Design review of a minibinder against a nuclear transport factor 2 family protein

The target, from Alphaproteobacteria: MLPDLETARRIAQAHCAAWTSREPDAVANRYAEQTTMGMNGNDPMTSKAEIAEMAGAFMADFPDLTLSLDSVLVAGRHMIYAWTFEGHHKESFNPVCFSGWEEWDLDDDLKVTKSLGWYDVADYERQVAGT

The 94-residue starting minibinder: SRSREEREEVERLLAEARQGKVKDPEKPKEFLRRRVRQIREAGGEVPEDVLEYVEEAIELLDEGLGSIKAPFFFGFLLVWSKYKLDELLEEARR

The predicted pose of the binder on its target:
């Protein structure tokens, strides 16, 4: 069944909630058993375990992180959502507040089979550094 | 083929837009306008809310952006517009 906009919004909100829970497996559980996730054009992660490790690294660096949903659109089984990430770096206490977006291919169970994420890496790095 | 060449060009446009870059702003405008025209010629309709997003993407390009004012928002709009218009075109041709 193809997701309508209301379903896509619920899926995106659940994904943001998984990130905000700061449980790496909650994020990975949004993905299909066969899945990929690429960030900013880099070589993709190719397993749920790698996705959980990536999420855990952000959660360790930002123990108070929240991810919020800004916008969502859907066409067939390709959906995209825009998000805002907020938190304080664990060591420097520098705040970050940066936005990006992610595009997904979904399977029949509405699990993510392919993900591409996009944000301004230089801006993120400046905020982490406090410059 | 022309279909293969078109697909490859669109993929290049999307890759640029995803990264907040546009080498030739006329190319994505031509693509968006062509898809809307193709849907209508096939007897389909482009819903008003979809047209609003398409026009917003064109307006960002028409502002003469040597650097796109909101580059990741443009990428968001262009990528979604491609997938949505392709879906509508496929539906119109059925």
């Amino acid at each position: 069944m193809l997701p309508d906009l209301e379903t896509a919004r619920r899926i995106a909100q659940a994904h943001c909630a998984a990130w905000t829970s700061r449980e790496p497996d909650a994020v990975a559980n949004r993905y299909a058993e066969q899945t990929t996730m690429g960030m900013n054009g880099n070589d993709p992660m190719t397993s749920k375990a790698e996705i959980a490790e990536m999420a855990g690294a952000f959660m360790a660096d930002f123990p108070d992180l929240t991810l919020s949903l800004d916008s969502v659109l859907v066409a067939g089984r390709h959906m995209i959502y825009a998000w805002t990430f907020e938190g304080h770096h664990k060591e420097s206490f520098n705040p970050v507040c940066f936005s990006g977006w992610e595009e997904w291919d979904l399977d029949d169970d509405l699990k993510v089979t392919k993900s591409l994420g996009w944000y301004d890496v230089a801006d993120y790095e400046r905020q982490v550094a406090g410059t | 083929s022309r279909s293969r060449e078109e697909r490859e060009e669109v993929e290049r446009l999307l890759a640029e837009a995803r990264q907040g870059k546009v080498k030739d702003p006329e190319k994505p405008k031509e693509f968006l306008r062509r898809r809307v025209r193709q849907i209508r010629e096939a007897g389909g309709e482009v819903p008003e809310d979809v047209l609003e997003y398409v026009e917003e993407a064109i307006e960002l390009l028409d502002e003469g952006l040597g650097s796109i004012k909101a580059p990741f928002f443009f990428g968001f709009l262009l990528v979604w517009s491609k997938y949505k218009l392709d879906e509508l075109l496929e539906e119109a041709r059925r």

The site lay mostly on the target's strands, running from a nonpolar patch around L73 and I80 to W101 and W118, with the acidic E103 and D120 nearby. The binder covered it mainly with helix 4, while helices 1 and 3 made further contacts. All structures and effects on binding here were computed predictions, and none was measured. Each trial made one or more swaps in the parent, meaning the best design up to that point.

Trial 1. R18L and Q19M were made together in helix 1. Binder R18 had rested against target W101 and W118 and formed a salt bridge with E103, while binder Q19 only grazed target W118. Relative to the parent, the variant was predicted to bind far worse, and it was dropped. It could not be placed reliably on the target. Loss of the salt bridge was a plausible cause, though this trial did not separate the swaps.

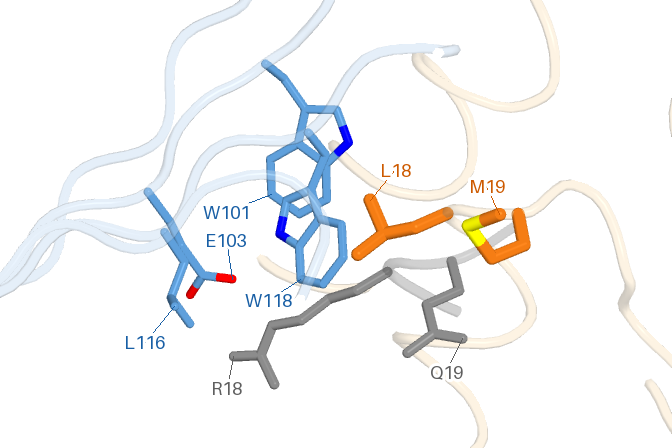
R18L and Q19M near target W101, E103 and W118, with old side chains in gray, new ones in orange and target residues in blue. The close-ups each come from a single predicted structure, whose polar contacts are dashed; some don't hold up in repeat predictions, and the text doesn't count them.

Trial 2. F76A removed a helix 4 ring that lay across target S71, L73, I80, Y81, A82 and W101. In silico, the variant's affinity was on par with the parent's, and the parent stayed. Alanine reached only target W101, and target I80 lost its contact with binder W80 but gained one with binder V79. That repacking may have offset the missing ring.

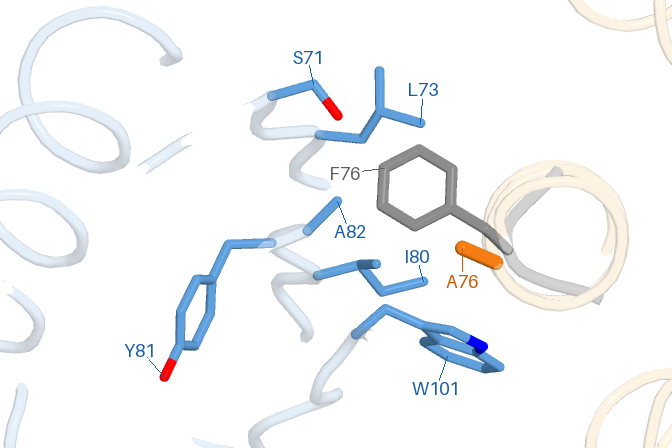
F76A with target S71, L73, I80, Y81, A82 and W101.

Trial 3. F76S replaced the same ring, and V79Y enlarged a binder valine that touched target W101. Given both swaps, the binder was expected to bind far worse, and neither was kept. No dependable binding arrangement emerged. Since alanine had been tolerated at 76, losing the ring seemed an insufficient explanation. A polar serine on a nonpolar patch, crowding by tyrosine, or both may have been responsible.

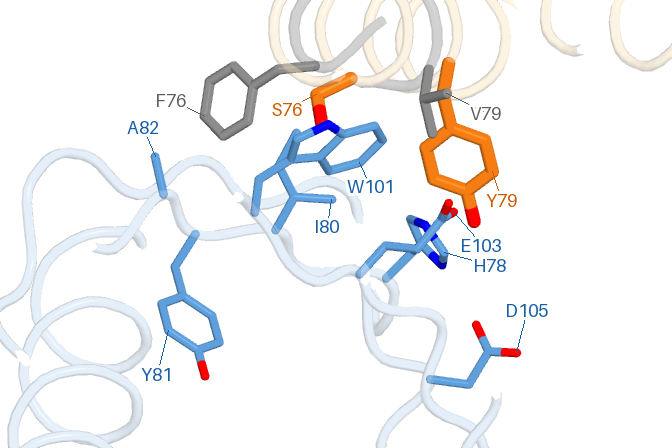
F76S and V79Y laid onto the parent's pose, near target H78, I80, W101 and E103.

Trial 4. W80I replaced a helix 4 tryptophan that contacted target L73, V74 and I80 and hydrogen-bonded to the V74 backbone. Compared with the parent, the variant was predicted to bind worse and was set aside. Isoleucine still met target L73 and I80 but no longer V74. Binder I68 and V79 picked up target D120 and I80 respectively, and binder F76 lost target S71. The likely cost was the indole's reach and its NH donor, both of which isoleucine lacks.

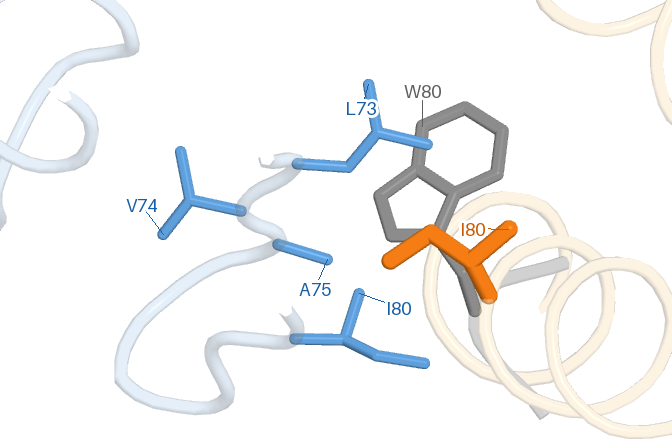
W80I beside target L73, V74, A75 and I80.

Trial 5. E87S shortened a helix 4 glutamate that hydrogen-bonded to the backbone of target G76, in a loop. Computed affinity was about level with that of the parent, which was retained. Serine made no lasting contact with the target. The bond may have been worth little because water can readily satisfy such groups at the edge of an interface.

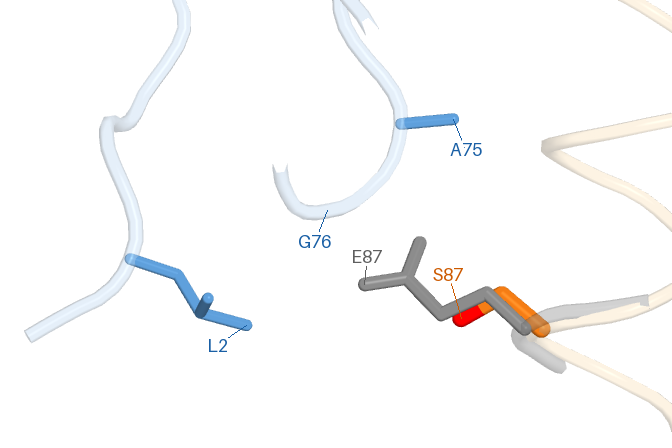
E87S with target L2, A75 and G76.

Trial 6. R18Q put a neutral amide in place of the arginine that met target W101, W118 and E103. With this swap the binder was expected to bind far worse, so arginine stayed. Glutamine touched target W118 but lost W101 and the salt bridge to E103. This suggested that polarity alone could not replace a long cation able to pair with a carboxylate while lying against aromatic rings.

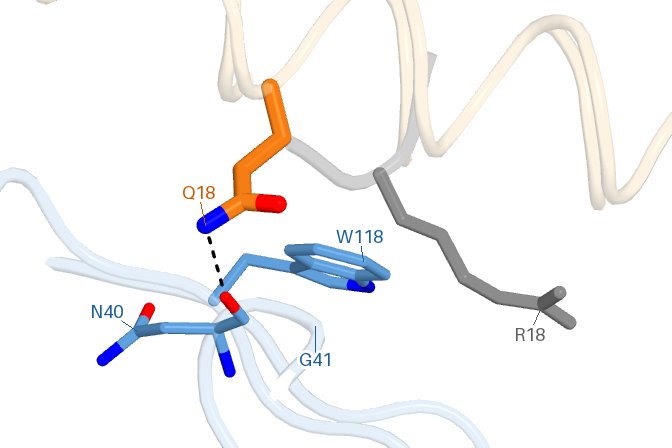
R18Q near target N40, G41 and W118, with the parent laid onto the new pose.

Trial 7. F72A and V79F were combined in helix 4. Binder F72 had contacted target W101, W118, Y119 and D120, with a backbone hydrogen bond to W101, which binder V79 also touched. Against the parent, the variant was predicted to bind far worse and was discarded. Its position on the target was uncertain. Lost aromatic packing at 72 or excess bulk at 79 could each have contributed.

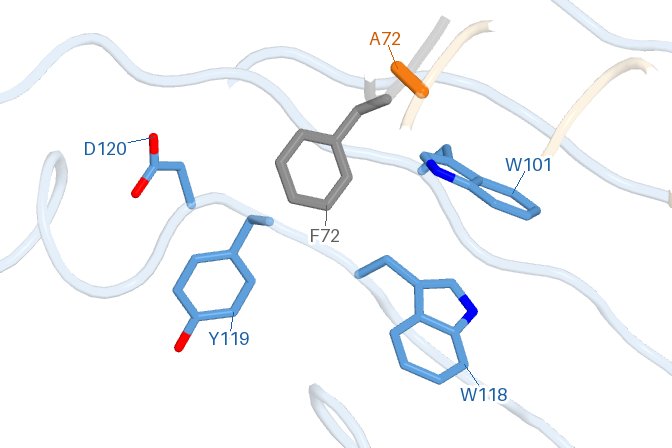
F72A laid onto the parent's pose, with target W101, W118, Y119 and D120.

Trial 8. R18V put a short, branched side chain where arginine had reached target W101, W118 and E103. Modelled affinity fell steeply from the parent's, and the swap was dropped. The prediction did not settle on a trustworthy complex. Valine offers no charge and was probably too short to cover the two rings.

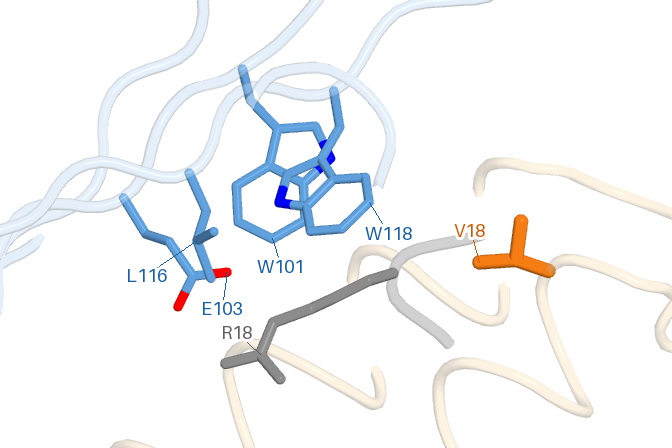
R18V laid onto the parent's pose, with target W101, E103, L116 and W118.

Trial 9. R18K exchanged one positive side chain for another at the same contact with target W101, W118 and E103. Given lysine, the binder was predicted to bind far worse, and the parent stood. No reliable placement was found. Charge alone therefore seemed insufficient, perhaps because arginine's flat guanidinium can stack on tryptophan and hydrogen-bond to glutamate in a geometry that lysine cannot copy.

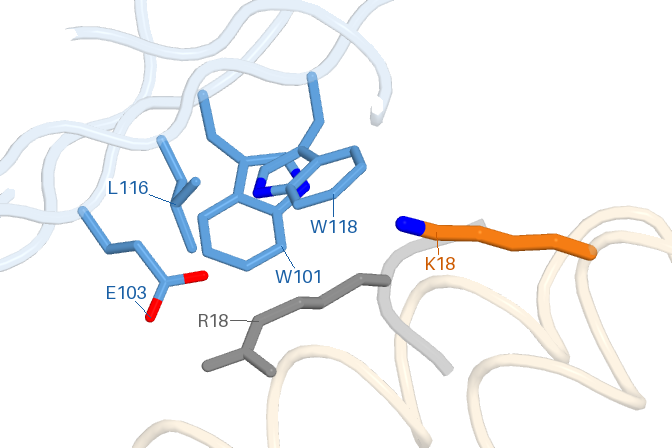
R18K laid onto the parent's pose, with target W101, E103, L116 and W118.

Trial 10. Q19R changed the helix 1 glutamine that grazed target W118. Relative to the parent, the variant was predicted to bind better, and it became the new parent. Arginine brushed target N40 and G41 as well as W118. Its longer reach may have helped, but such light contacts did not fully explain the gain.

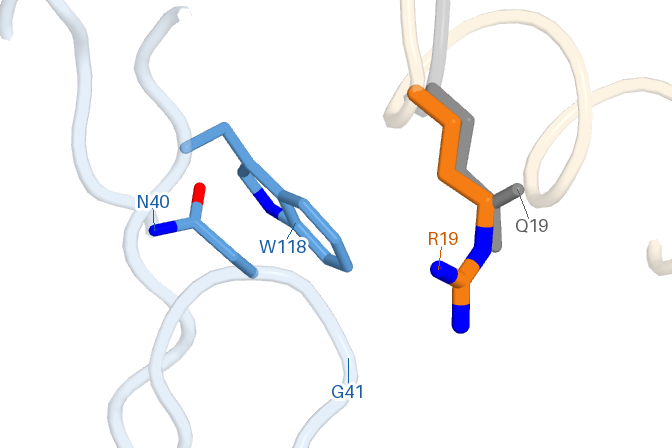
Q19R near target N40, G41 and W118.

Trial 11. Y83I replaced a helix 4 tyrosine that leaned on target H78. In silico, affinity declined sharply relative to the parent, and tyrosine was kept. The variant had no well-defined position on the target. A branched aliphatic side chain probably could not reproduce the contact between the tyrosine and histidine rings.

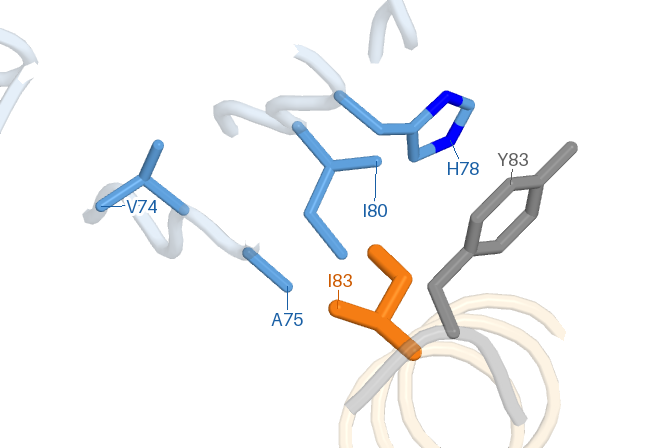
Y83I with target V74, A75, H78 and I80.

Trial 12. Y83E put an acid in place of the same tyrosine against target H78. With glutamate there, the binder was expected to bind far worse, and the swap was rejected. Again the complex was too uncertain to read. That nonpolar and charged replacements both fared badly pointed to a need for the ring's size and shape.

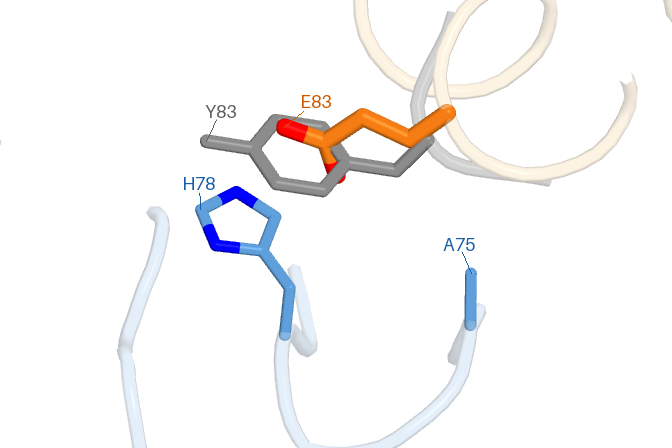
Y83E laid onto the parent's pose, beside target A75 and H78.

Trial 13. G75A added a methyl group to a helix 4 glycine that lightly touched target W101. The variant was predicted to bind far worse than the parent and was not kept. Alanine sat against target W101, while binder E87 lost its hydrogen bond to the target's G76 backbone. Although alanine usually suits a helix better than glycine, the methyl may have kept this helix from seating closely.

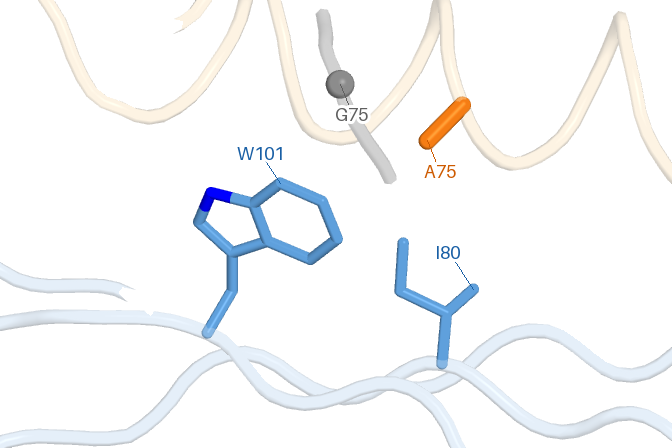
G75A near target I80 and W101, with the parent laid onto the new pose.

Trial 14. R18F and W80V were made together. Binder R18 had engaged target W101, W118 and E103, and binder W80 had met target L73, V74 and I80. Computed affinity dropped far below the parent's, and neither swap went forward. No credible docked arrangement resulted. The swaps removed the groups that formed the salt bridge to target E103 and the hydrogen bond to target V74, so either could have contributed.

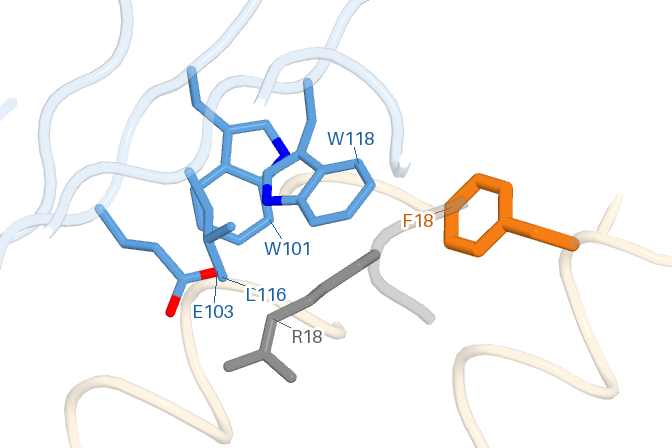
R18F laid onto the parent's pose, with target W101, E103, L116 and W118.

Trial 15. R19Q restored glutamine where arginine had brushed target N40, G41 and W118, and P47D changed a binder loop proline with no persistent target contact. Given both, the binder was expected to bind far worse, so the parent remained. Neither new residue held a contact with the target. Undoing trial 10 presumably explained part of the loss, and removing proline may have loosened the loop, though the contacts could not show this.

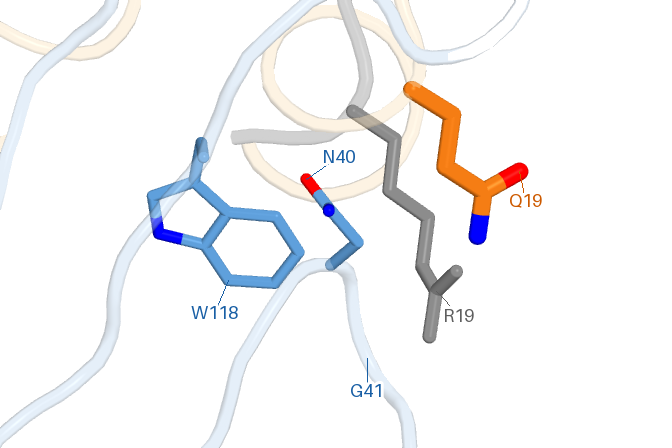
R19Q near target N40, G41 and W118.

Trial 16. F73R replaced a helix 4 phenylalanine that had no regular contact with the target. Relative to the parent, the variant was predicted to bind better, and the swap was carried forward alongside Q19R. Arginine just reached target S71, too faint a contact to explain the result. Trading an unused nonpolar ring for a positive charge may have suited this acidic target.

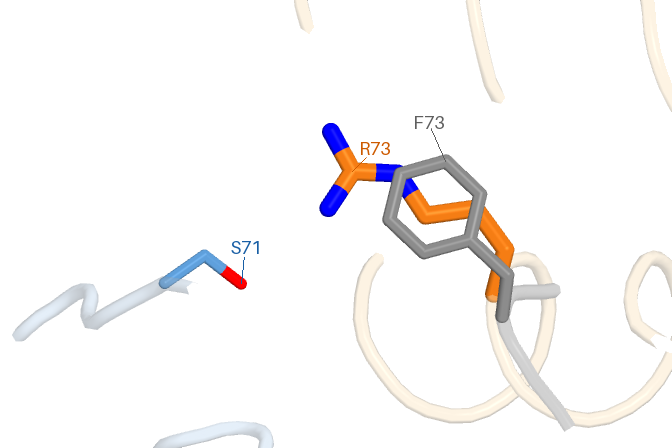
F73R beside target S71.

Trial 17. R73Q replaced that new arginine, which skimmed target S71. In silico, affinity was comparable to the parent's, and arginine was retained. Glutamine made no stable target contact, while binder F72 regained a backbone hydrogen bond to target W101 that the current parent lacked. The previous gain may thus have owed more to replacing phenylalanine with something polar than to adding charge.

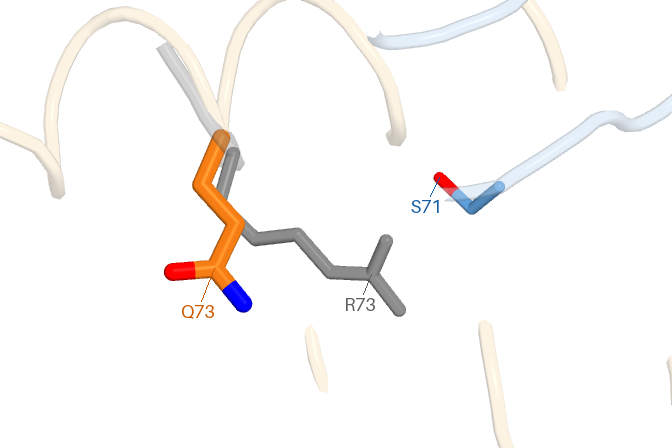
R73Q beside target S71.

Trial 18. P71R and F72Q changed adjacent helix 4 residues. Binder P71 had made no consistent target contact, and binder F72 lay against target W101, Y119 and D120. With both swaps the binder was predicted to bind better, and this variant became the parent. Binder Q72 stayed against target W101 and hydrogen-bonded to the S99 backbone. Binder R71 grazed target D120, and binder I68 settled against target D120 and D123. The hydrogen bond, the extra packing or a cation near the aspartates could have helped, but neither swap was tested alone.

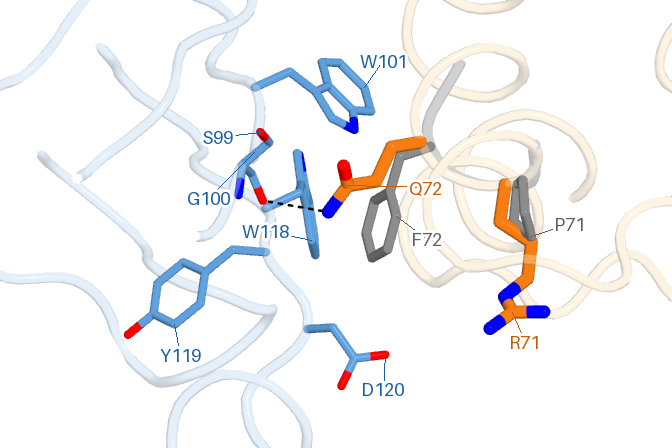
P71R and F72Q with target S99, G100, W101, Y119 and D120.

Trial 19. R19L replaced the helix 1 arginine, which in this parent rested against target W118. The variant was expected to bind about as well as the parent, which was kept. Leucine also lay against target W118, suggesting that nonpolar contact could serve here without a positive charge.

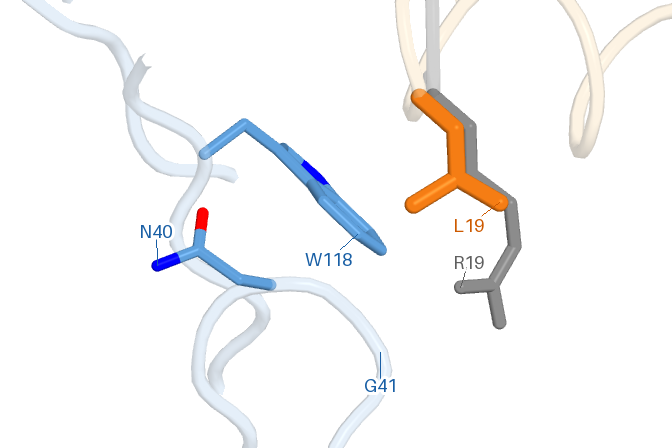
R19L near target N40, G41 and W118.

The best design overall came from trial 18 and carried Q19R, P71R, F72Q and F73R. It was predicted to bind far better than the start, and its interface was modelled with confidence.

Its sequence: SRSREEREEVERLLAEARRGKVKDPEKPKEFLRRRVRQIREAGGEVPEDVLEYVEEAIELLDEGLGSIKARQRFGFLLVWSKYKLDELLEEARR

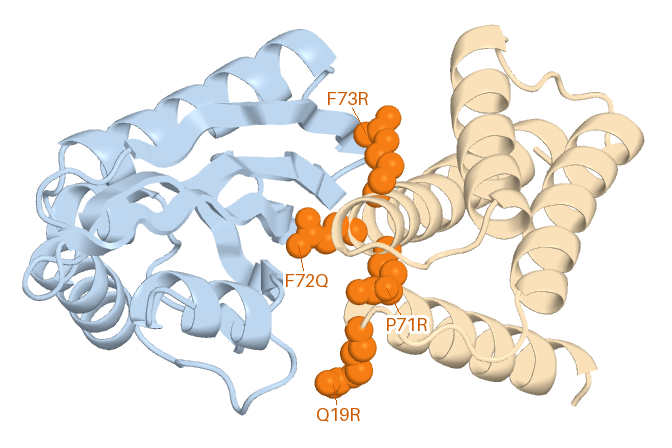
The whole final complex, with the target in pale blue, the binder in pale orange and side chains that differ from the start as orange spheres.

Against this target, the predictions most clearly favored arginine at binder position 18, lying against target W101 and W118 and paired with E103. Even lysine was no substitute. Along binder helix 4 they favored glycine at 75 next to target W101, tryptophan at 80 for its reach to the target's V74 backbone, and tyrosine at 83 against target H78. They argued against enlarging 75 or removing the rings at 80 and 83. Valine remained the safer choice at 79, although aromatic residues there were tried only alongside other swaps.

Around that core, the predictions favored arginine or leucine at binder 19 against target W118, and a polar residue such as arginine or glutamine over phenylalanine at binder 73. Binder R71 and Q72 were favored as a pair, facing target D120 and the S99 backbone. Binder F76 could become alanine, or E87 serine, at little predicted cost, so a broad contact or a hydrogen bond in a model was not enough to show that a residue was needed.